The target, a DUF7344 domain-containing protein from Natronosalvus: MPEDEPAIDEEDYVETAPLLASDSFYRALVERPRRRVLYYLLEREECSVDELADVLAGWETTTETMVAPDRRRQHELSLVHRHLPLLSEAGLVAYDSESGEISLVTVPEPAKALVRRAIEVETA

The starting design, a 91-residue minibinder: MSEKKEKLIKLIKKLAKKHPKAVKKILKEVGKRIDDISKPEGRIKLAMDLKDIAKEDGMDSDDFSELTQRLFYVFSHTNDKEEIKEFLKLV

A model of the two together, with the target as the first chain:
């Protein structure tokens, strides 16, 4: 029985090709915190830096992570100074540094699928 | 681990005084999804849902962050659902 072949919508193909050919998109995916931010936004569409810092601190359960008073602040600083600017430069998020508000830019489904898959296969 | 569990117990008792409903809901949710804690994807989905519970009850962000880190640490090293029952008795 032949499976229904999923038709690649011409609009999806056009929207996808520039992003998936972009070095900045893959650069954004290299580090775990950025993949985790993107995953959060795929589920919630928008959030604040404070919400991200809270969730990332709770998410970090590694054997090397001890509960420390400053862990949340460390996530907040790395988000503000490194991860969110890079994600914004890659065209993946809209980040208002004055308000701390973050929203996901419209991202084609193939790129969303890649982010979800990357999270699914994360170790530890 | 005994030290990590003792600190978690102390925190649960502390927060249950201010946020008994939220702490109970958080513990129940962790118990239902305890197998998810071993995977990064499961941890973030769980943490997002726990944050919603804590935010609704007005729990301080630092308290929420400490509670989730301690819960995830303990249950990433043991997958013992019965300990959730013991923690629920503290609320």
């Amino acid at each position: 029985m032949p499976e229904d072949e999923p038709a690649i919508d011409e609009e999806d193909y056009v929207e996808t090709a520039p992003l998936l050919a972009s070095d900045s998109f893959y650069r954004a995916l290299v580090e775990r915190p950025r993949r985790r931010v993107l995953y959060y936004l795929l589920e919630r569409e928008e959030c604040s830096v404070d919400e991200l810092a809270d969730v990332l601190a709770g998410w970090e359960t590694t054997t090397e992570t001890m509960v420390a008073p400053d862990r949340r602040r460390q996530h907040e600083l790395s988000l503000v100074h490194r991860h969110l600017p890079l994600l914004s430069e890659a065209g993946l998020v809209a980040y208002d540094s004055e308000s701390g508000e973050i929203s996901l830019v419209t991202v084609p489904e193939p790129a969303k699928a890649l982010v979800r898959r990357a999270i699914e296969v994360e170790t530890a | 681990m005994s030290e990590k569990k003792e600190k978690l117990i102390k925190l649960i008792k502390k927060l249950a005084k201010k946020h008994p409903k939220a702490v109970k809901k958080i513990l129940k949710e962790v118990g239902k999804r305890i197998d998810d804690i071993s995977k990064p994807e499961g941890r973030i989905k769980l943490a997002m849902d726990l944050k919603d519970i804590a935010k609704e009850d007005g729990m301080d962000s630092d308290d929420f962050s400490e509670l989730t880190q301690r819960l995830f640490y303990v249950f990433s090293h043991t997958n013992d659902k019965e300990e959730i029952k013991e923690f629920l008795k503290l609320v």

The site is mostly helical. Binder helix 3 lies against the target's aromatic Y39, Y40 and W59 and charged E43, R44, E51 and D54, while helix 4 reaches from target D54 to the loop carrying M66 and V67. All structures and effects on binding here come from computation, not experiment. Each variant is built on and compared with the incumbent, the best design so far.

## Variant 1: Y73F

Binder Y73, in helix 4, rests against target T63. How does Y73F look for binding?

Prediction: Unremarkable, with binding about unchanged. F73 touches target T62 instead, and binder K4 leaves target M66. The hydroxyl seems dispensable, but the starting design remains the incumbent.

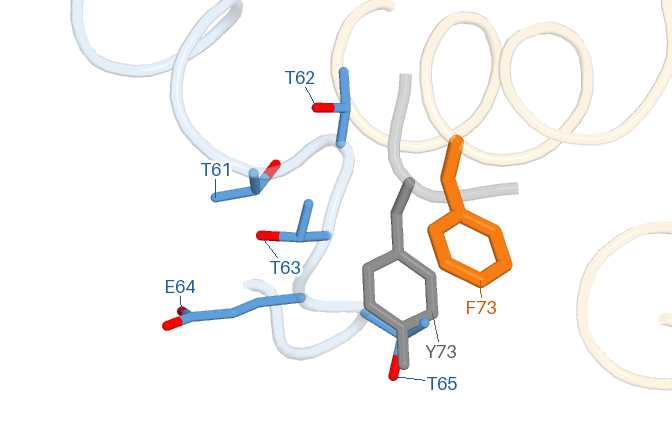
Y73F, with the old side chain gray, the new one orange, and target T61, T62, T63, E64 and T65 blue. The close-ups each come from a single predicted structure, whose polar contacts are dashed; some don't hold up in repeat predictions, and the text doesn't count them.

## Variant 2: S61V

Binder S61, in helix 4, hydrogen-bonds to target D54. Does binding survive S61V intact?

Prediction: No, it weakens greatly, and no reliable binding pose emerges. Valine lacks a hydroxyl and probably suits this polar spot poorly.

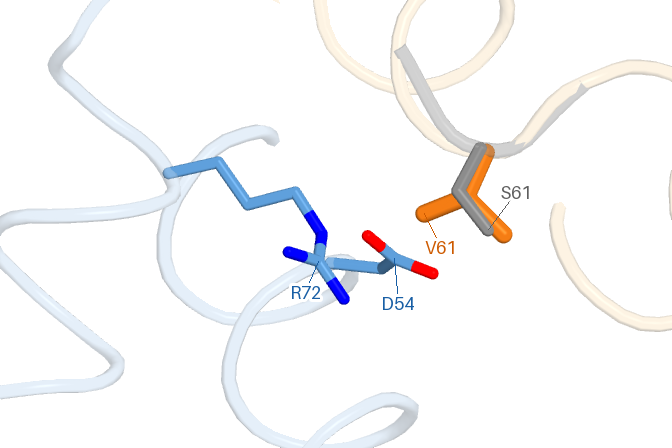
S61V laid onto the incumbent's pose, beside target D54 and R72.

## Variant 3: M48E

Binder M48, in helix 3, nestles among target Y40, E43, R44 and V55, with a backbone hydrogen bond to R44. Would the binder bind better or worse after M48E?

Prediction: Far worse, apparently. The binder cannot be placed with confidence, perhaps because the new carboxylate repels target E43.

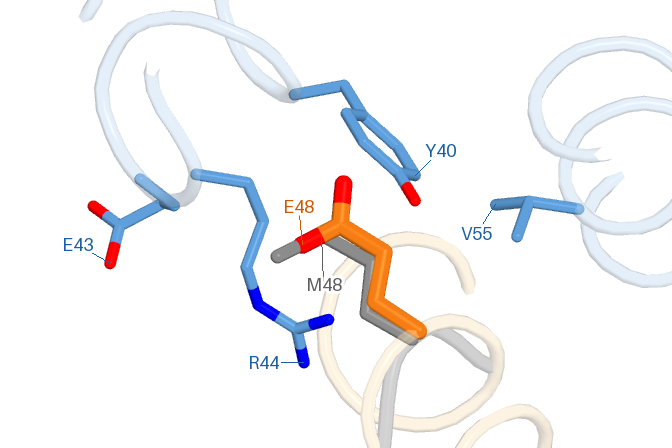
M48E laid onto the incumbent's pose, among target Y40, E43, R44 and V55.

## Variant 4: D52Y

Binder D52, in helix 3, forms a salt bridge with target R44. How does D52Y look for binding?

Prediction: Poor; binding deteriorates. The pose becomes uncertain, plausibly because a neutral ring cannot replace the charge pair.

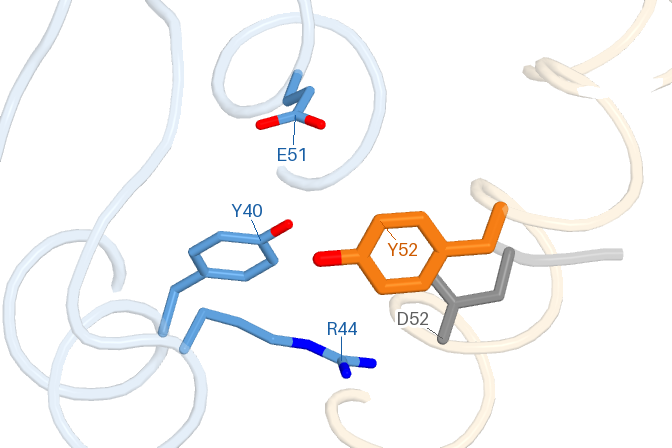
D52Y near target Y40, R44 and E51.

## Variant 5: R70I

Binder R70, in helix 4, leans on target V67. Does binding survive R70I intact?

Prediction: No, it weakens, leaving no dependable pose. Although isoleucine seems a natural partner for valine, arginine's reach or charge may matter more.

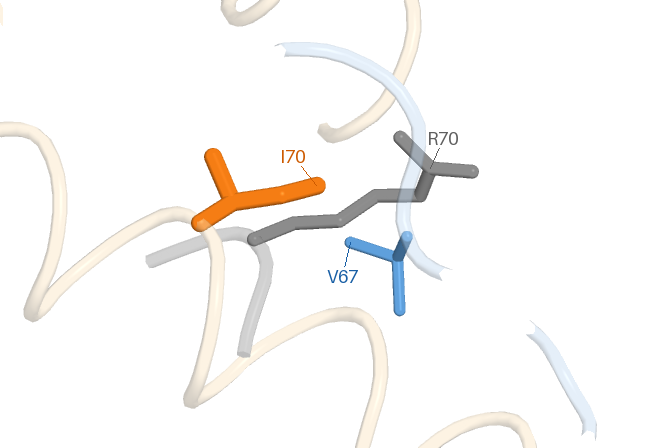
R70I beside target V67.

## Variant 6: K4A

Binder K4, in helix 1, touches target M66. Would the binder bind better or worse after K4A?

Prediction: Better, and this becomes the incumbent. A4 has no lasting target contact, but binder Q69 gains a hydrogen bond to target R71. The benefit may be indirect, with a shorter side chain letting the target loop settle.

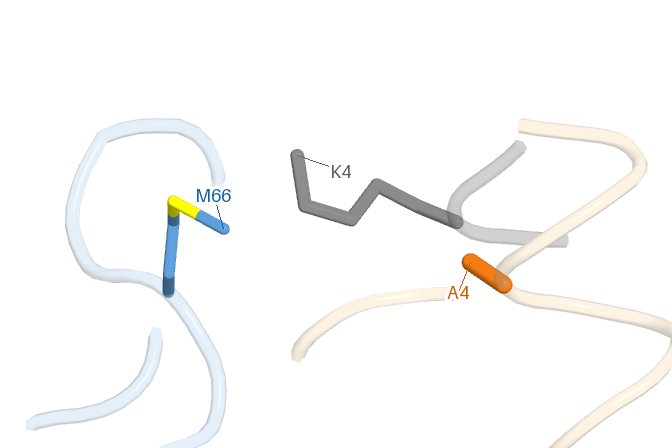
K4A beside target M66.

## Variant 7: E41R

Binder E41, in helix 3, touches target I119 and sits near the like-charged target E120. How does E41R look for binding?

Prediction: Unremarkable, with binding much the same. R41 keeps the I119 contact and forms a salt bridge with E120, while binder Y73 loses target M66. Gain and loss may cancel, and the substitution is dropped.

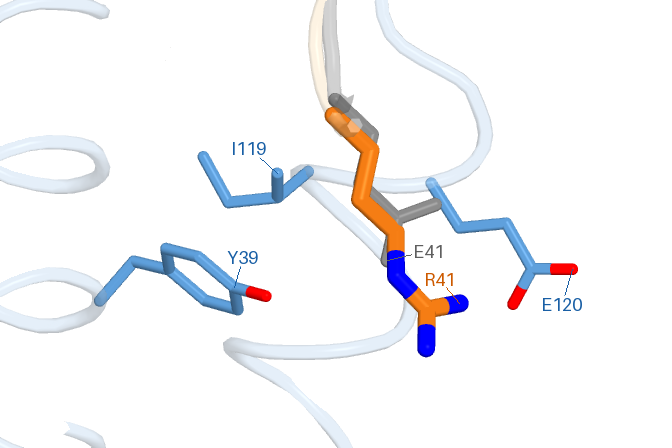
E41R near target Y39, I119 and E120.

## Variant 8: H77R

Binder H77, in helix 4, contacts target T63. Does binding survive H77R intact?

Prediction: Yes, intact. R77 touches the same threonine and finds no charged partner, which may be why little changes. The incumbent stands.

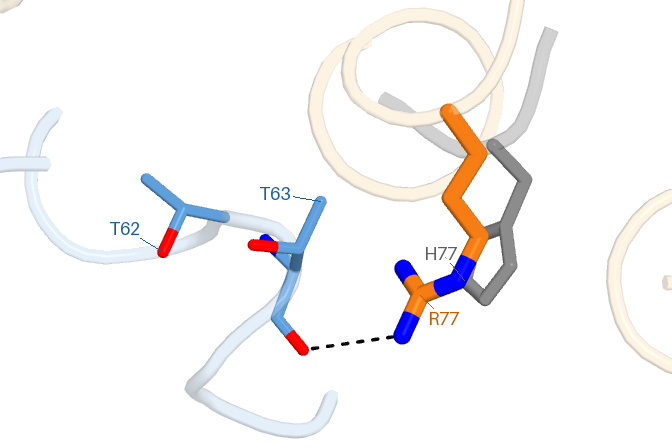
H77R beside target T62 and T63.

## Variant 9: K51Y

Binder K51, in helix 3, lies against target E51, D54 and V55, forming a salt bridge with D54. Would the binder bind better or worse after K51Y?

Prediction: Better, so K51Y is carried forward. Y51 touches the same three residues, and binder R43 gains a hydrogen bond to the target's A124 backbone. The salt bridges from binder positions 49, 51 and 55 disappear, as does binder I44's contact with target V55. The ring may fit this surface more closely, though the contacts alone do not explain the gain.

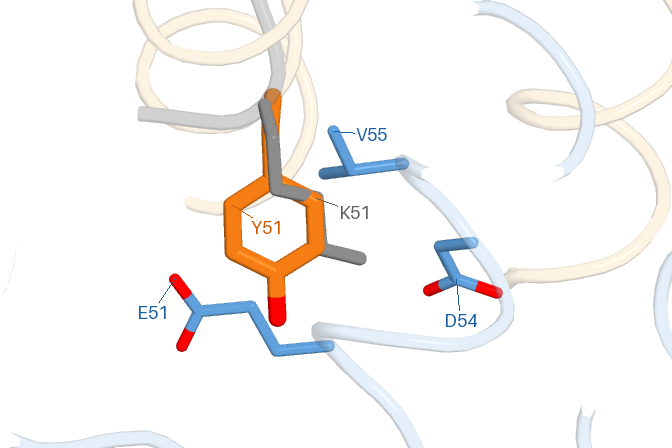
K51Y against target E51, D54 and V55.

## Variant 10: H19Y/P40I/E41Q

Binder H19, in a loop, has no stable target contact. In helix 3, binder P40 touches target E122 and A124 and makes a backbone hydrogen bond to target W59, while binder E41 hydrogen-bonds to target Y39. How does H19Y/P40I/E41Q look for binding?

Prediction: Unremarkable, with binding similar, so none is kept. Y19 stays unengaged, I40 retains the backbone bond and touches target W59 and I119, and Q41 rests on target Y39. Individual effects could be masking one another.

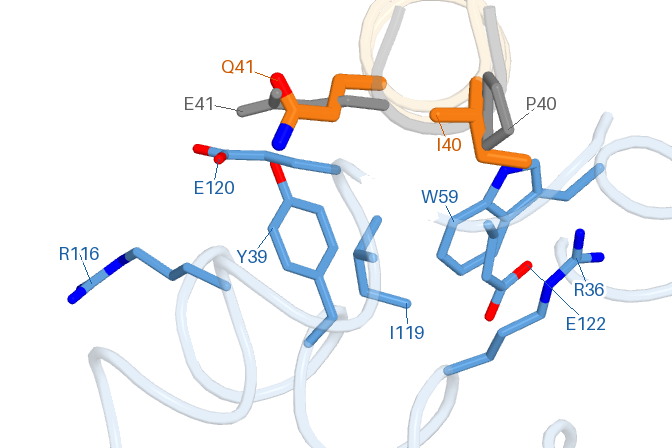
P40I/E41Q with target residues including Y39, W59, I119 and E122.

## Variant 11: E41R

With Y51 in the binder, its E41 hydrogen-bonds to target Y39 and remains near target E120. Does binding survive E41R intact in this setting?

Prediction: No, it weakens. R41 again pairs with target E120, but the Y39 bond goes, as does binder R43's bond to target A124. Neither was at stake in variant 7, which may explain the different outcome.

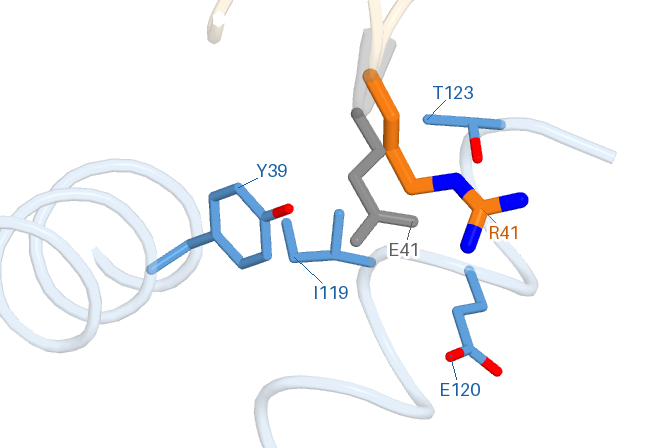
E41R near target Y39, I119, E120 and T123.

## Variant 12: E41D/I44V/A54K

Along binder helix 3, E41 bonds to target Y39, I44 touches target Y39, Y40 and W59, and A54 has no consistent partner. Would the binder bind better or worse after E41D/I44V/A54K?

Prediction: Better, and all three join the incumbent. D41 only grazes target Y39 and I119, V44 keeps target Y39 and W59, and K54 forms a salt bridge with target D54. Binder Q69 loses its bond to target R71. The new charge pair may help, but no substitution can be credited alone.

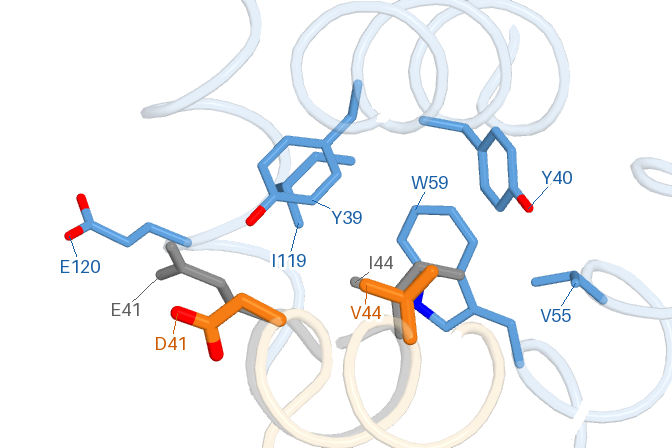
E41D/I44V with target residues including Y39, Y40, W59 and I119.

## Variant 13: M48K

Binder M48 now contacts target Y40, E43 and R44, its backbone still bonded to R44. How does M48K look for binding?

Prediction: Promising: binding improves, giving a new incumbent. K48 preserves those contacts and adds a salt bridge with target E43. Binder P40 shifts from target W59 and E122 to Y39 and I119, and binder D41 gains a backbone hydrogen bond to target Y39. Lysine probably works by combining a slender, methionine-like stem with a complementary charge.

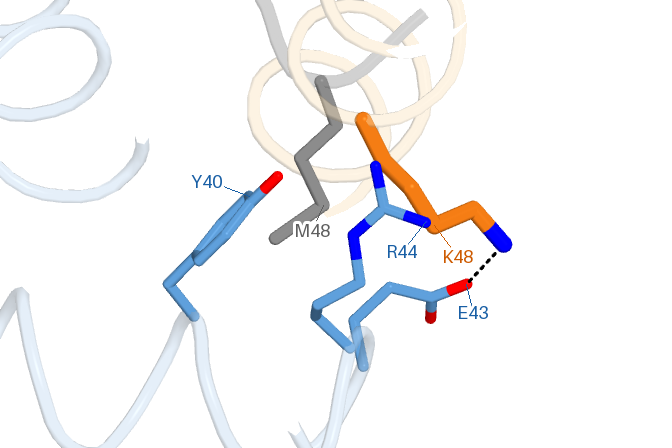
M48K among target Y40, E43 and R44.

## Variant 14: D41Q

Binder D41 bonds through its backbone to target Y39 and sits near the like-charged target E43. Does binding survive D41Q intact?

Prediction: Yes, intact, though the incumbent keeps D41. Q41 maintains the backbone bond and removes the charge without clear benefit, suggesting that this repulsion costs little.

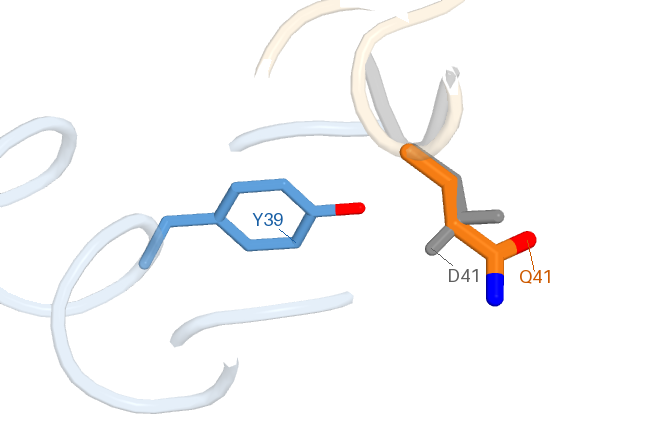
D41Q beside target Y39.

## Variant 15: K48W

Binder K48 touches target Y40, E43 and R44, with a salt bridge to E43 and a backbone bond to R44. Would the binder bind better or worse after K48W?

Prediction: Much worse, apparently. W48 touches all three and also target V55, but loses both polar links. Binder P40 and D41 lose their contacts with target Y39, so the bulky ring may displace helix 3.

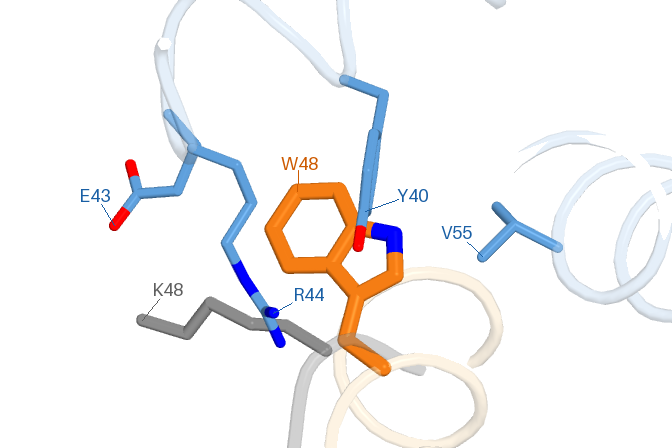
K48W among target Y40, E43, R44 and V55.

## Variant 16: S65Q

Binder S65, in helix 4, sits against target R72. How does S65Q look for binding?

Prediction: Very poor; binding deteriorates sharply. Q65 touches target A57 as well as R72, but binder K48, S61 and D62 lose their polar links to target E43, D50 and R72, respectively. The longer side chain may wedge the surfaces apart.

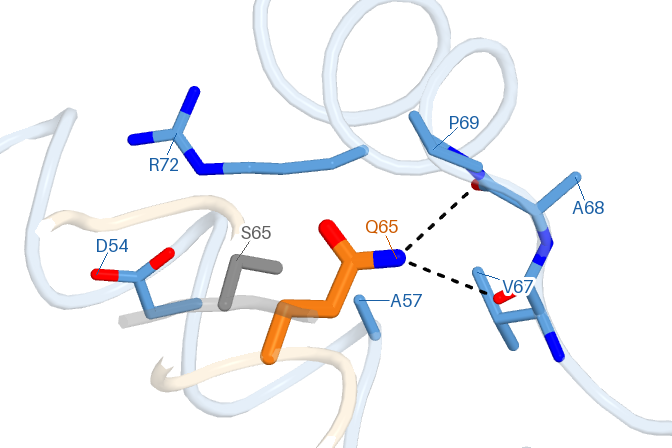
S65Q with target residues including D54, A57 and R72.

## Variant 17: S65V

The incumbent still has S65 against target R72. Does binding survive S65V intact?

Prediction: No, it weakens greatly. V65 contacts target D54, A57 and R72, while binder K48 loses its salt bridge to target E43 and binder Y51 its hydrogen bond to target D50. Polar and nonpolar replacements both fare badly, suggesting that space is limited.

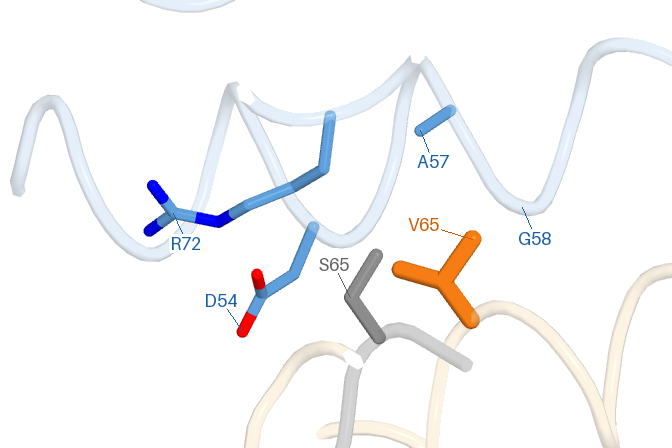
S65V near target D54, A57, G58 and R72.

## Variant 18: D41E/K48M/Y51K

Binder D41 has its backbone bond to target Y39, binder K48 pairs with target E43, and binder Y51 bonds to target D50 and touches target E51. Would the binder bind better or worse after D41E/K48M/Y51K, which restores three starting residues?

Prediction: Far worse, with no trustworthy pose. Undoing the separately favorable substitutions at 48 and 51 is a likely cause, although the three effects cannot be separated.

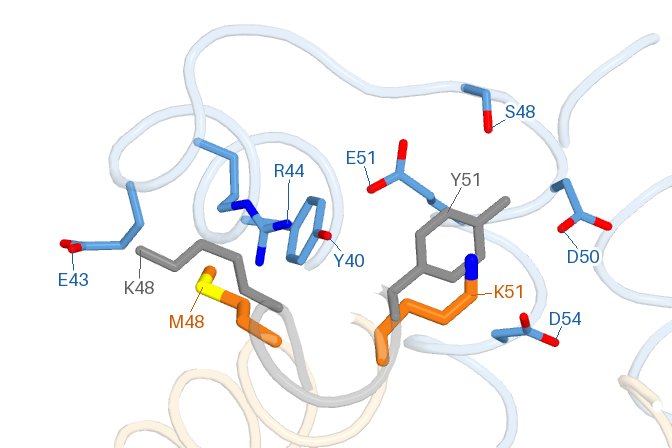
K48M/Y51K with target residues including E43, R44, D50 and E51.

## Variant 19: R43E/R70E/Y73E

Binder R43, in helix 3, touches target W59 and T62. Binder R70 contacts target V67, and binder Y73 covers target T61, M66 and V67. How does R43E/R70E/Y73E look for binding?

Prediction: Very poor; binding deteriorates greatly. The binder's E43 and E73 merely brush target W59 and T62, respectively, and its E70 has no persistent contact. Lost packing and added negative charge against an acidic target probably both contribute.

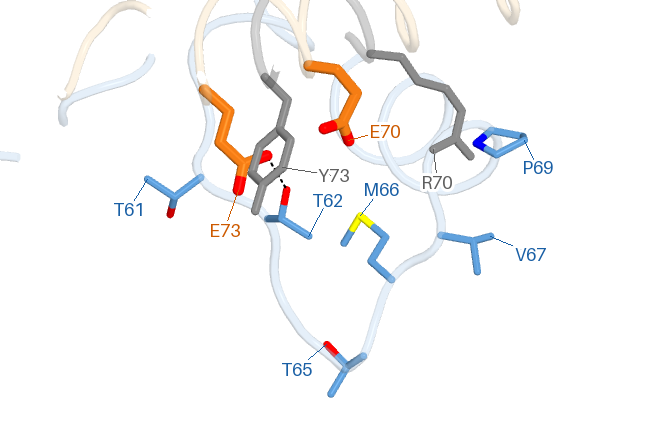
R70E/Y73E with target residues including T61, T62, M66 and V67.

## The resulting design

The best design carries K4A/E41D/I44V/M48K/K51Y/A54K. Its interface is confidently modelled, and it is predicted to bind far better than the start.

Its sequence: MSEAKEKLIKLIKKLAKKHPKAVKKILKEVGKRIDDISKPDGRVKLAKDLYDIKKEDGMDSDDFSELTQRLFYVFSHTNDKEEIKEFLKLV

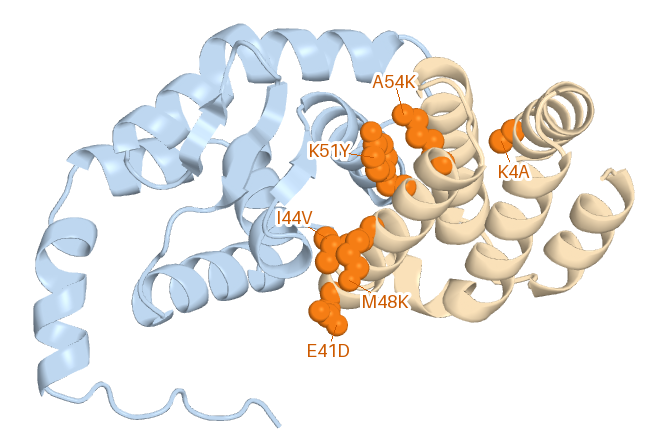
The whole final complex, with the target pale blue, the binder pale orange and side chains that differ from the start as orange spheres.

## What this target wants

On binder helix 3, the predictions favor a slender, positive lysine at 48 facing target E43, tyrosine at 51 beside target D50 and E51, and aspartate at 52 opposite target R44. Binder V44 covers the target's aromatic patch and binder K54 ends up paired with target D50, though neither is tested alone. Binder position 41 accepts aspartate or glutamine, whereas arginine there is neutral or harmful despite its salt bridge.

On binder helix 4, the predictions favor small serines at 61 and 65 near target R72, and arginine at 70 against target V67. Tyrosine or phenylalanine serves at binder position 73, and in helix 1 alanine is preferred to lysine at 4.

In the binder, the predictions argue against glutamate or tryptophan at 48, tyrosine at 52, larger side chains at 61 or 65, isoleucine at 70, and glutamates together at 43, 70 and 73. Extra contacts are not expected to help when the added bulk disturbs the polar links around them.